Designing a minibinder against a mycobacterial ESX-1 secretion-associated protein

The binder covers a long, mostly helical face of this ESX-1 secretion-associated protein from Mycobacteriaceae. The surface has aromatic side chains at both ends, with alanines, leucines and charged residues between them. All structures and outcomes here are computed rather than measured, so any effect on binding is a prediction that may be mistaken.

Target sequence: MSKSLHLDTDEWNNHAAWWDSEADAARERLHVDDDTITEAKGAFGRLGSSSIGQEYAAALKARSEAGDRFSAFASGVASHIRRDLQSYSDTEDANSKALST

Starting binder, 92 residues: MSRVLKLLEAVEELAEDLARGRVGHVRVDDLEIDPRIEDGELTISVRLGDEPEVVVKVPDDASDEEKKIALYIAALKLEVIIIEKLEKEEEQ

A model of the two together, with the target as the first chain:
Amino acid sequence: MSKSLHLDTDEWNNHAAWWDSEADAARERLHVDDDTITEAKGAFGRLGSSSIGQEYAAALKARSEAGDRFSAFASGVASHIRRDLQSYSDTEDANSKALST
Amino acid sequence: MSRVLKLLEAVEELAEDLARGRVGHVRVDDLEIDPRIEDGELTISVRLGDEPEVVVKVPDDASDEEKKIALYIAALKLEVIIIEKLEKEEEQ
Repeated sequence: MSKSLHLDTDEWNNHAAWWDSEADAARERLHVDDDTITEAKGAFGRLGSSSIGQEYAAALKARSEAGDRFSAFASGVASHIRRDLQSYSDTEDANSKALST
Repeated sequence: MSRVLKLLEAVEELAEDLARGRVGHVRVDDLEIDPRIEDGELTISVRLGDEPEVVVKVPDDASDEEKKIALYIAALKLEVIIIEKLEKEEEQ
């Protein structure tokens, strides 16, 4: 049994899981619903009618959109790694079987 | 994403001190925050490492809450730059 093949597979699975964790973190920590942005703008009263309050709402929206895009990107990377890993594992199983015969 | 989360945490810890004028130019690791007052305006400059500087301006006589919000705006804009850079780097 090859430890290096097994260890390589575990390392790639951990890397894919890390990307899923990044996607979850981006969605959980960076996303802001439109209602929440409106509430944040209004919570400061005078700020809600000022240019700084409007700039704050715009910055929150921009961050939320960037976080959403990154979350989708990170999930895609994880899926891609897992698909490649499955193909690699299938090939290695076939090669190992042929050699042991 | 840990750089982005660290930025948010650092800004939250510094906002009250900044609004009260307790701190001038501040550096924590590679984060720099530089508040300057000129001609009745508070200009807040935020930079993380080699990333582009983000600048937000608010009246010098603005409330403590408005000054904290200005710092939050600068941090939010810098977070977008970092997130988009991370995405671009991983596509290559």

The binder's second helix runs from the target's F44, I52 and Y56, past R63, to R69, F70 and F73. Its N-terminus and first helix lie against the target's E22, R29 and L30. Each step alters the running best, initially the starting design, and is compared with it.

Step 1. I69T, in the binder's second helix, ranks higher and becomes the running best. Isoleucine rests against the target's F44 and Y56; threonine keeps both and adds I52, while binder M1 picks up target A25. The smaller, still branched side chain may fit this hydrophobic cluster more comfortably.

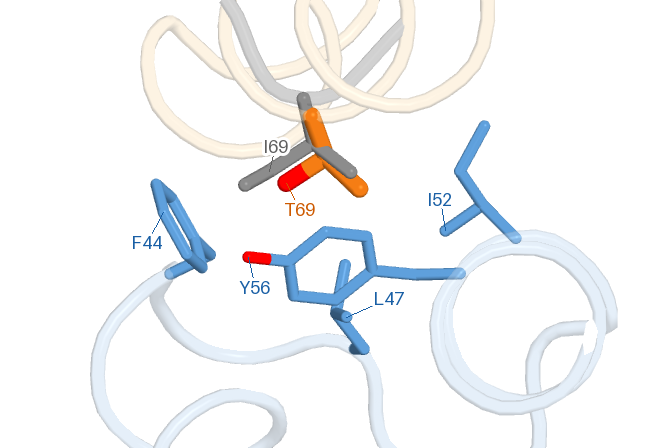
I69T beside target F44, L47, I52 and Y56, with the old side chain gray, the new one orange and target residues blue. Only one of the repeated predictions is pictured each time, with dashes for its possible hydrogen bonds; the text counts only contacts that most of the models share.

Step 2. L5R, in the first helix, ranks far lower and is dropped. Leucine lies against the target's R29, whereas the variant has no reliable docked arrangement. Placing one arginine beside another may be unfavorable, but there are no new contacts to check this against.

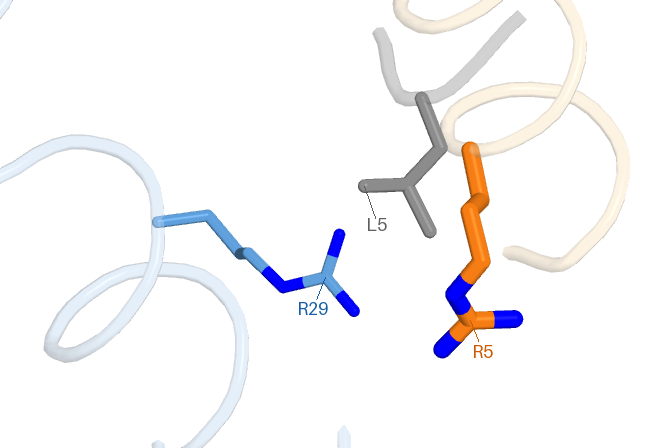
L5R laid onto the earlier design's pose, beside target R29.

Step 3. With L76D in the second helix, the design ranks higher, and the substitution stays. Leucine touches the target's Y56, A59, L60 and R63. Aspartate keeps only A59 and R63 but forms a salt bridge with the arginine. Binder E79 loses its own bridge to R63, and binder I83 loses target A66. A well-placed charge seems worth more here than broader hydrophobic contact.

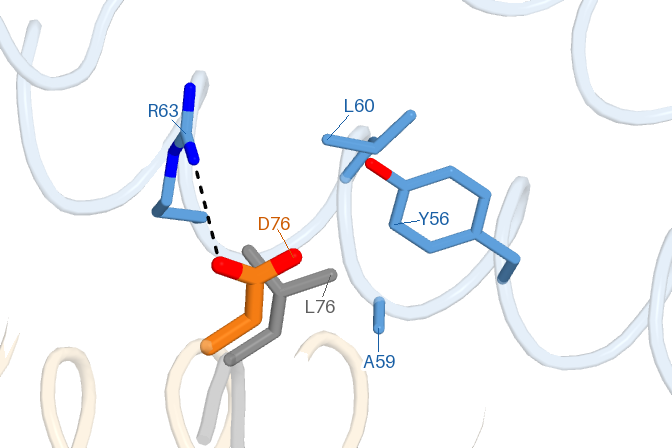
L76D with target Y56, A59, L60 and R63.

Step 4. M1Y, E66R and A70M together rank far lower and are discarded. In the running best, M1 makes a backbone hydrogen bond to the target's E22 and touches A25, A26, L30 and F70. In the second helix, E66 hydrogen-bonds to target S49 and A70 grazes I52. The variant cannot be placed with confidence, and no single substitution can be blamed.

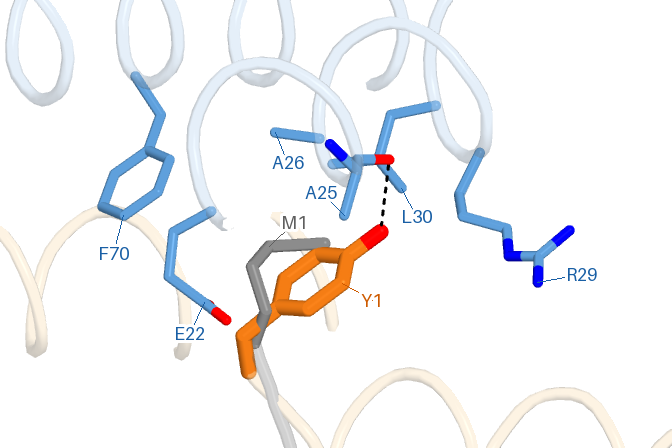
M1Y with target E22, A25, A26, R29, L30 and F70.

Step 5. The combination of V56K, E65R and E87M ranks higher, and all three are carried forward. On the fourth strand, lysine turns a glancing contact with the target's E55 into a salt bridge. In the second helix, R65 settles against target F44, which glutamate only brushes, and M87 adds R69 to the existing contacts with F70 and F73. Binder V4 and I83 gain target L30 and A66 respectively, while M1 loses A25 and A26. Each substitution is chemically plausible, but their contributions cannot be separated.

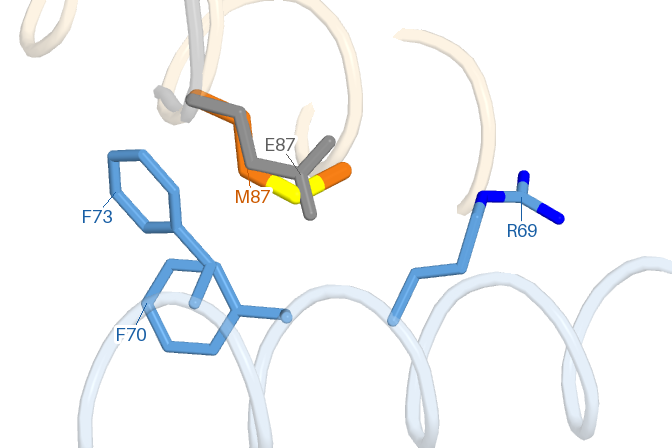
E87M with target R69, F70 and F73.

Step 6. L5R, now on the updated running best, ranks lower and is set aside. Leucine's contact with the target's R29 gives way to two positive charges close together, which probably repel. Binder V4 also loses target L30. New bonds from binder R65 to the target's A43 backbone and from binder E79 to R63 apparently do not compensate.

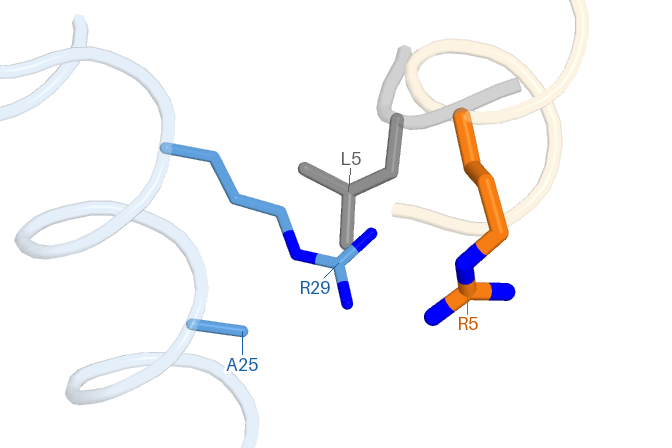
L5R near target A25 and R29.

Step 7. L42F, on the third strand, leaves the ranking about the same and is not kept. Neither side chain makes lasting contact with the target, so the added ring has no evident partner there.

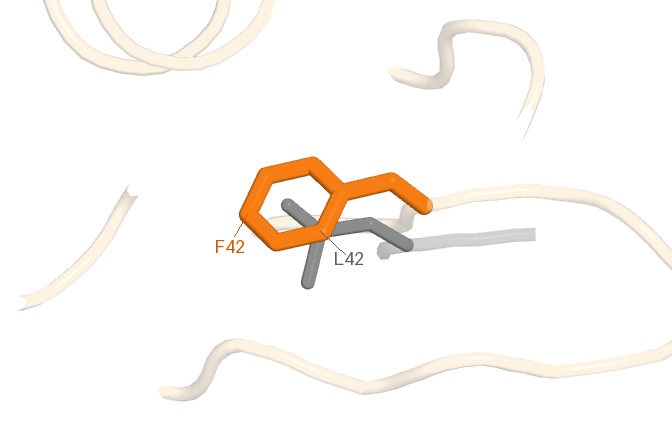
L42F, with no target residue close enough to draw.

Step 8. E84Y, M87R and E90F, late in the second helix, rank far lower as a group and are dropped. The original residues supply a salt bridge to the target's R69 and cover W19, F70 and F73. No dependable complex emerges for the variant. Removing an acid and adding a positive charge near R69 could both hurt, though neither is isolated.

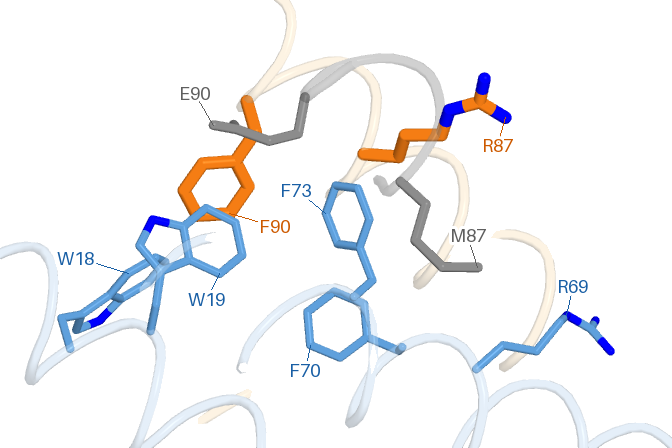
M87R and E90F laid onto the earlier design's pose, with target W18, W19, R69, F70 and F73.

Step 9. L7V, in the first helix, ranks far lower and is rejected. Neither residue touches the target consistently, and the loss of binder V4's contact with target L30 hardly explains so large a drop. Valine is shorter and less suited to helices, so it may disturb the binder's own structure.

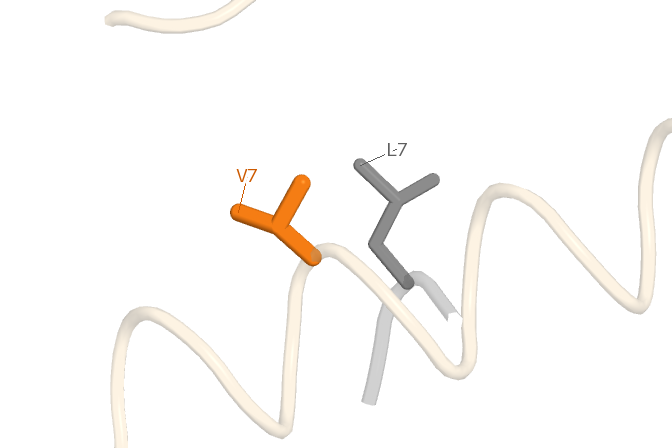
L7V, with no target residue within drawing range.

Step 10. Combining L5R, Y72R and E79I yields about the same rank, so the running best stands. R5 lies against the target's R29, again bringing like charges together. In the second helix, R72 retains tyrosine's contact with target Y56, and I79 sits against L30 and R63, which glutamate scarcely reaches. Since L5R alone ranks lower, the other two substitutions may jointly offset it.

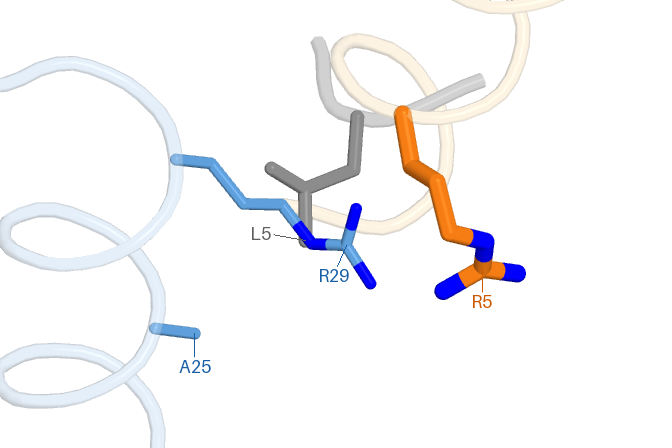
L5R alongside target A25 and R29.

Step 11. The design ranks lower with E9W in the first helix, and glutamate stays. E9 forms a salt bridge with the target's R29, while tryptophan finds no stable contact, and binder V4 loses target L30. The missing charge pair is the likeliest cause.

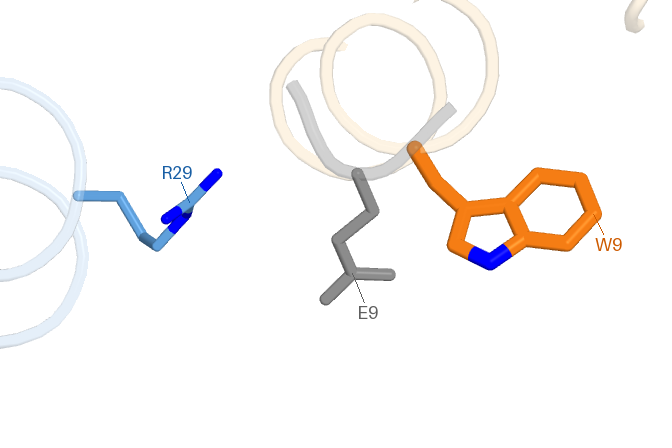
E9W near target R29.

Step 12. V80F, in the second helix, ranks far lower and is discarded. Valine nestles against the target's A62, R63 and A66, but with phenylalanine the binding arrangement becomes uncertain. The helices probably approach too closely over these alanines to admit a ring.

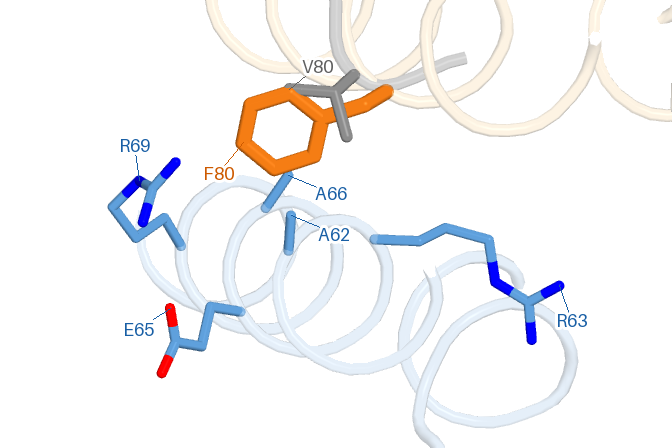
V80F laid onto the earlier design's pose, with target A62, R63, E65, A66 and R69.

Step 13. On its own, E66R ranks lower and is not adopted. Glutamate touches the target's F44, S49 and I52 and hydrogen-bonds to the serine. Arginine keeps the two hydrophobic neighbors but loses S49. That bond appears useful, since the design slips even though binder R65 gains one to the target's A43 backbone.

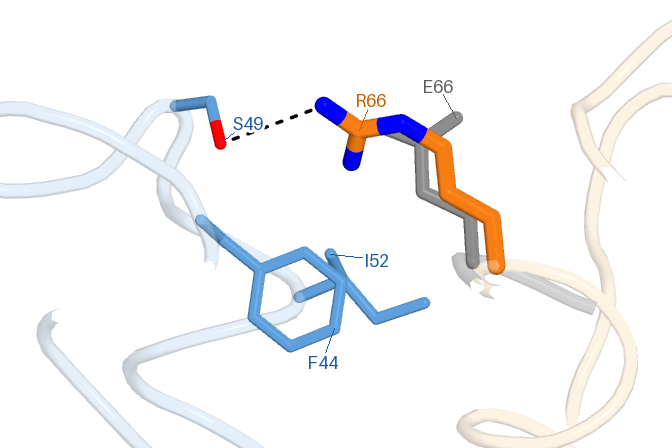
E66R with target F44, S49 and I52.

Step 14. E12Y, in the first helix, makes little difference to the ranking and is left out. Both side chains only skim the target's R29. The N-terminus rearranges, with binder S2, R3 and V4 hydrogen-bonding to target E22 in place of M1, which also leaves L30 and F70. This end seems to have more than one workable arrangement.

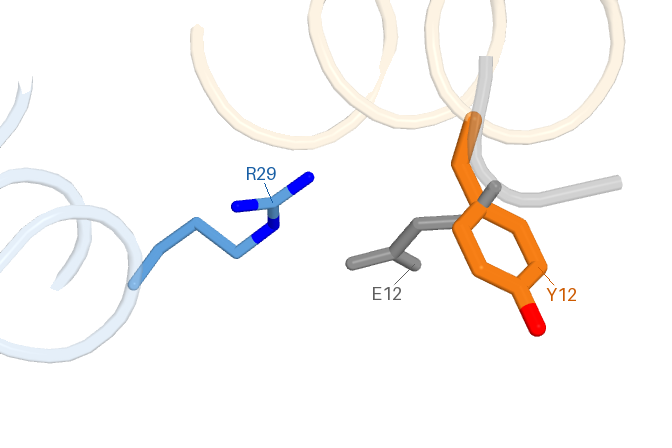
E12Y near target R29, with the old binder laid onto the new pose.

Step 15. D76W ranks lower, so aspartate remains. Tryptophan restores the contacts that leucine had with the target's Y56 and L60 but gives up the salt bridge to R63. Binder E79 takes over that bridge, while M1 and V4 lose target L30 and E66 loses F44. With both hydrophobic options trailing aspartate, a short acid appears to suit this position better.

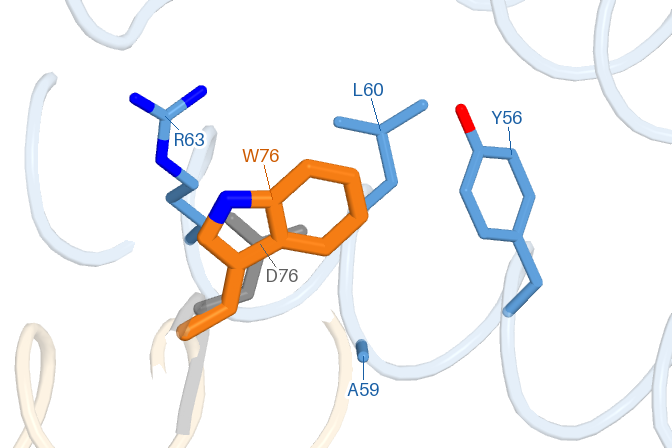
D76W with target Y56, A59, L60 and R63.

Step 16. Together, I83V, E84I and E91L in the second helix rank far lower and are dropped. I83 spans the target's L30, A66 and F70, E84 pairs with R69, and E91 rests on F73. The variant has no trustworthy placement on the target. Reduced hydrophobic reach and the removed charge pair are possible causes, but the three effects are entangled.

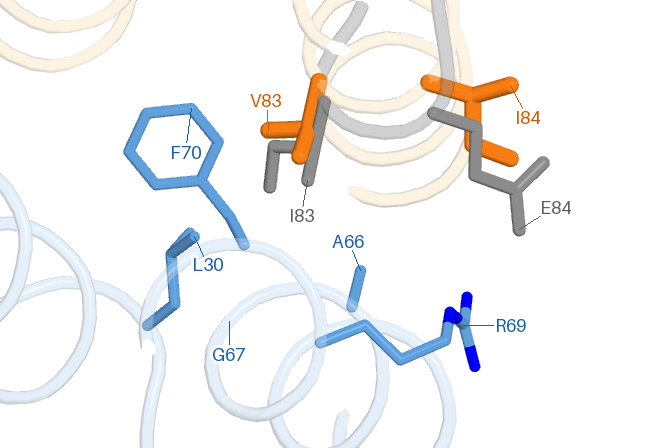
I83V and E84I with target L30, A66, G67, R69 and F70.

Step 17. E66I, T69S and E91R, all in the second helix, rank lower and are not retained. I66 keeps the target's I52 but loses F44 and the hydrogen bond to S49. S69, lacking threonine's methyl group, loses I52, while R91 still touches F73. Thinner contact around F44 and I52 may explain the decline, though the shares are unknown.

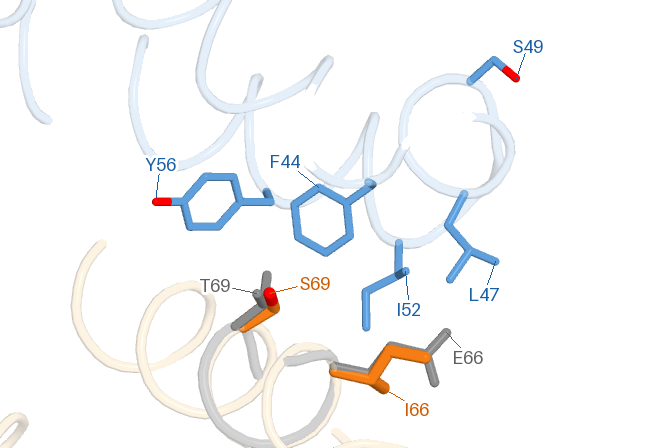
T69S and E66I with target F44, L47, S49, I52 and Y56.

Step 18. The rank is essentially unchanged by E79S, which is not carried forward. Glutamate lightly touches the target's L30 and R63, and serine only R63. Binder L8 gains R63 as V4 loses L30. With binder D76 already paired to the arginine, this second acid seems dispensable.

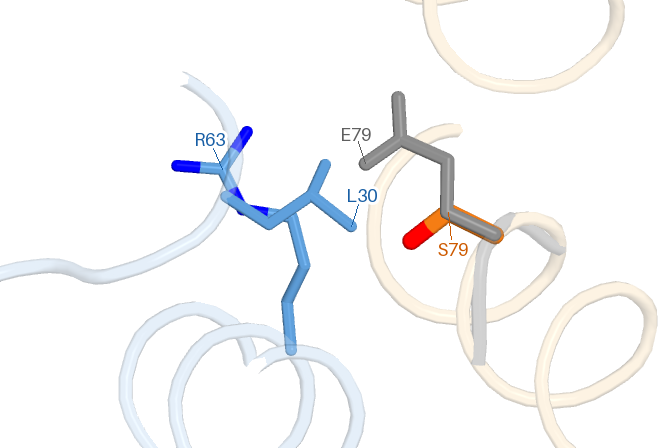
E79S near target L30 and R63.

Step 19. M87N ranks far lower, and methionine stays. It reaches the target's R69, F70 and F73, whereas asparagine touches only F70, and binder M1 loses its backbone hydrogen bond to target E22. A short polar side chain seems unable to cover this aromatic patch.

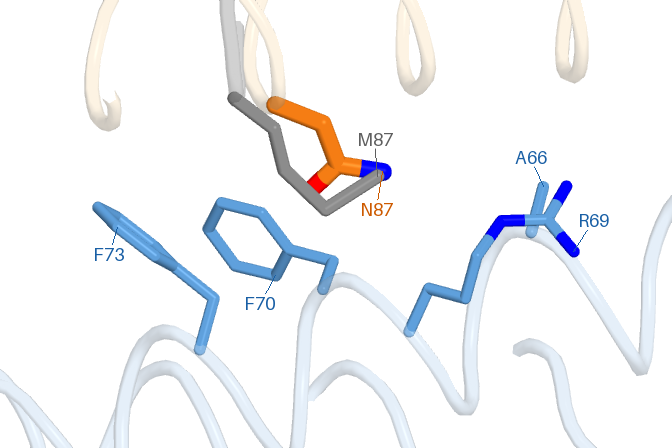
M87N with target A66, R69, F70 and F73.

The best design overall comes from step 5 and carries V56K, E65R, I69T, L76D and E87M. It ranks far higher than the start, and its interface is predicted with confidence.

Final binder: MSRVLKLLEAVEELAEDLARGRVGHVRVDDLEIDPRIEDGELTISVRLGDEPEVVKKVPDDASDREKKTALYIAADKLEVIIIEKLMKEEEQ

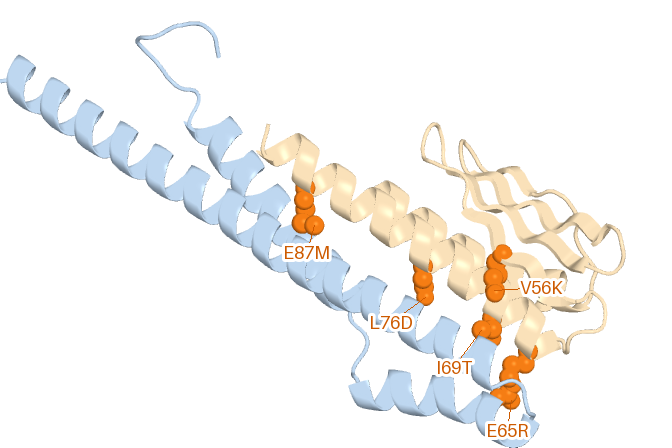
The final complex, with the target pale blue, the binder pale orange and side chains that differ from the start as orange spheres.

The predictions favor a binder whose second helix carries most of the interface, with side chains sized to each patch. They prefer threonine at binder position 69 against the target's F44, I52 and Y56, and a hydrogen-bonding glutamate at 66 for S49. Position 80 suits a compact valine over target A62 and A66, while 87 suits a long side chain such as methionine across F70 and F73.

They also favor acids facing the target's arginines: binder D76 for R63 and E9 for R29. Binder E84 pairs with R69 and K56 with E55, although neither is tested alone. The changes to avoid, on these predictions, are arginine alone at binder position 5 or 66, bulky rings at 9, 76 or 80, a short polar residue at 87, and valine in place of L7, even though that leucine makes no lasting contact with the target.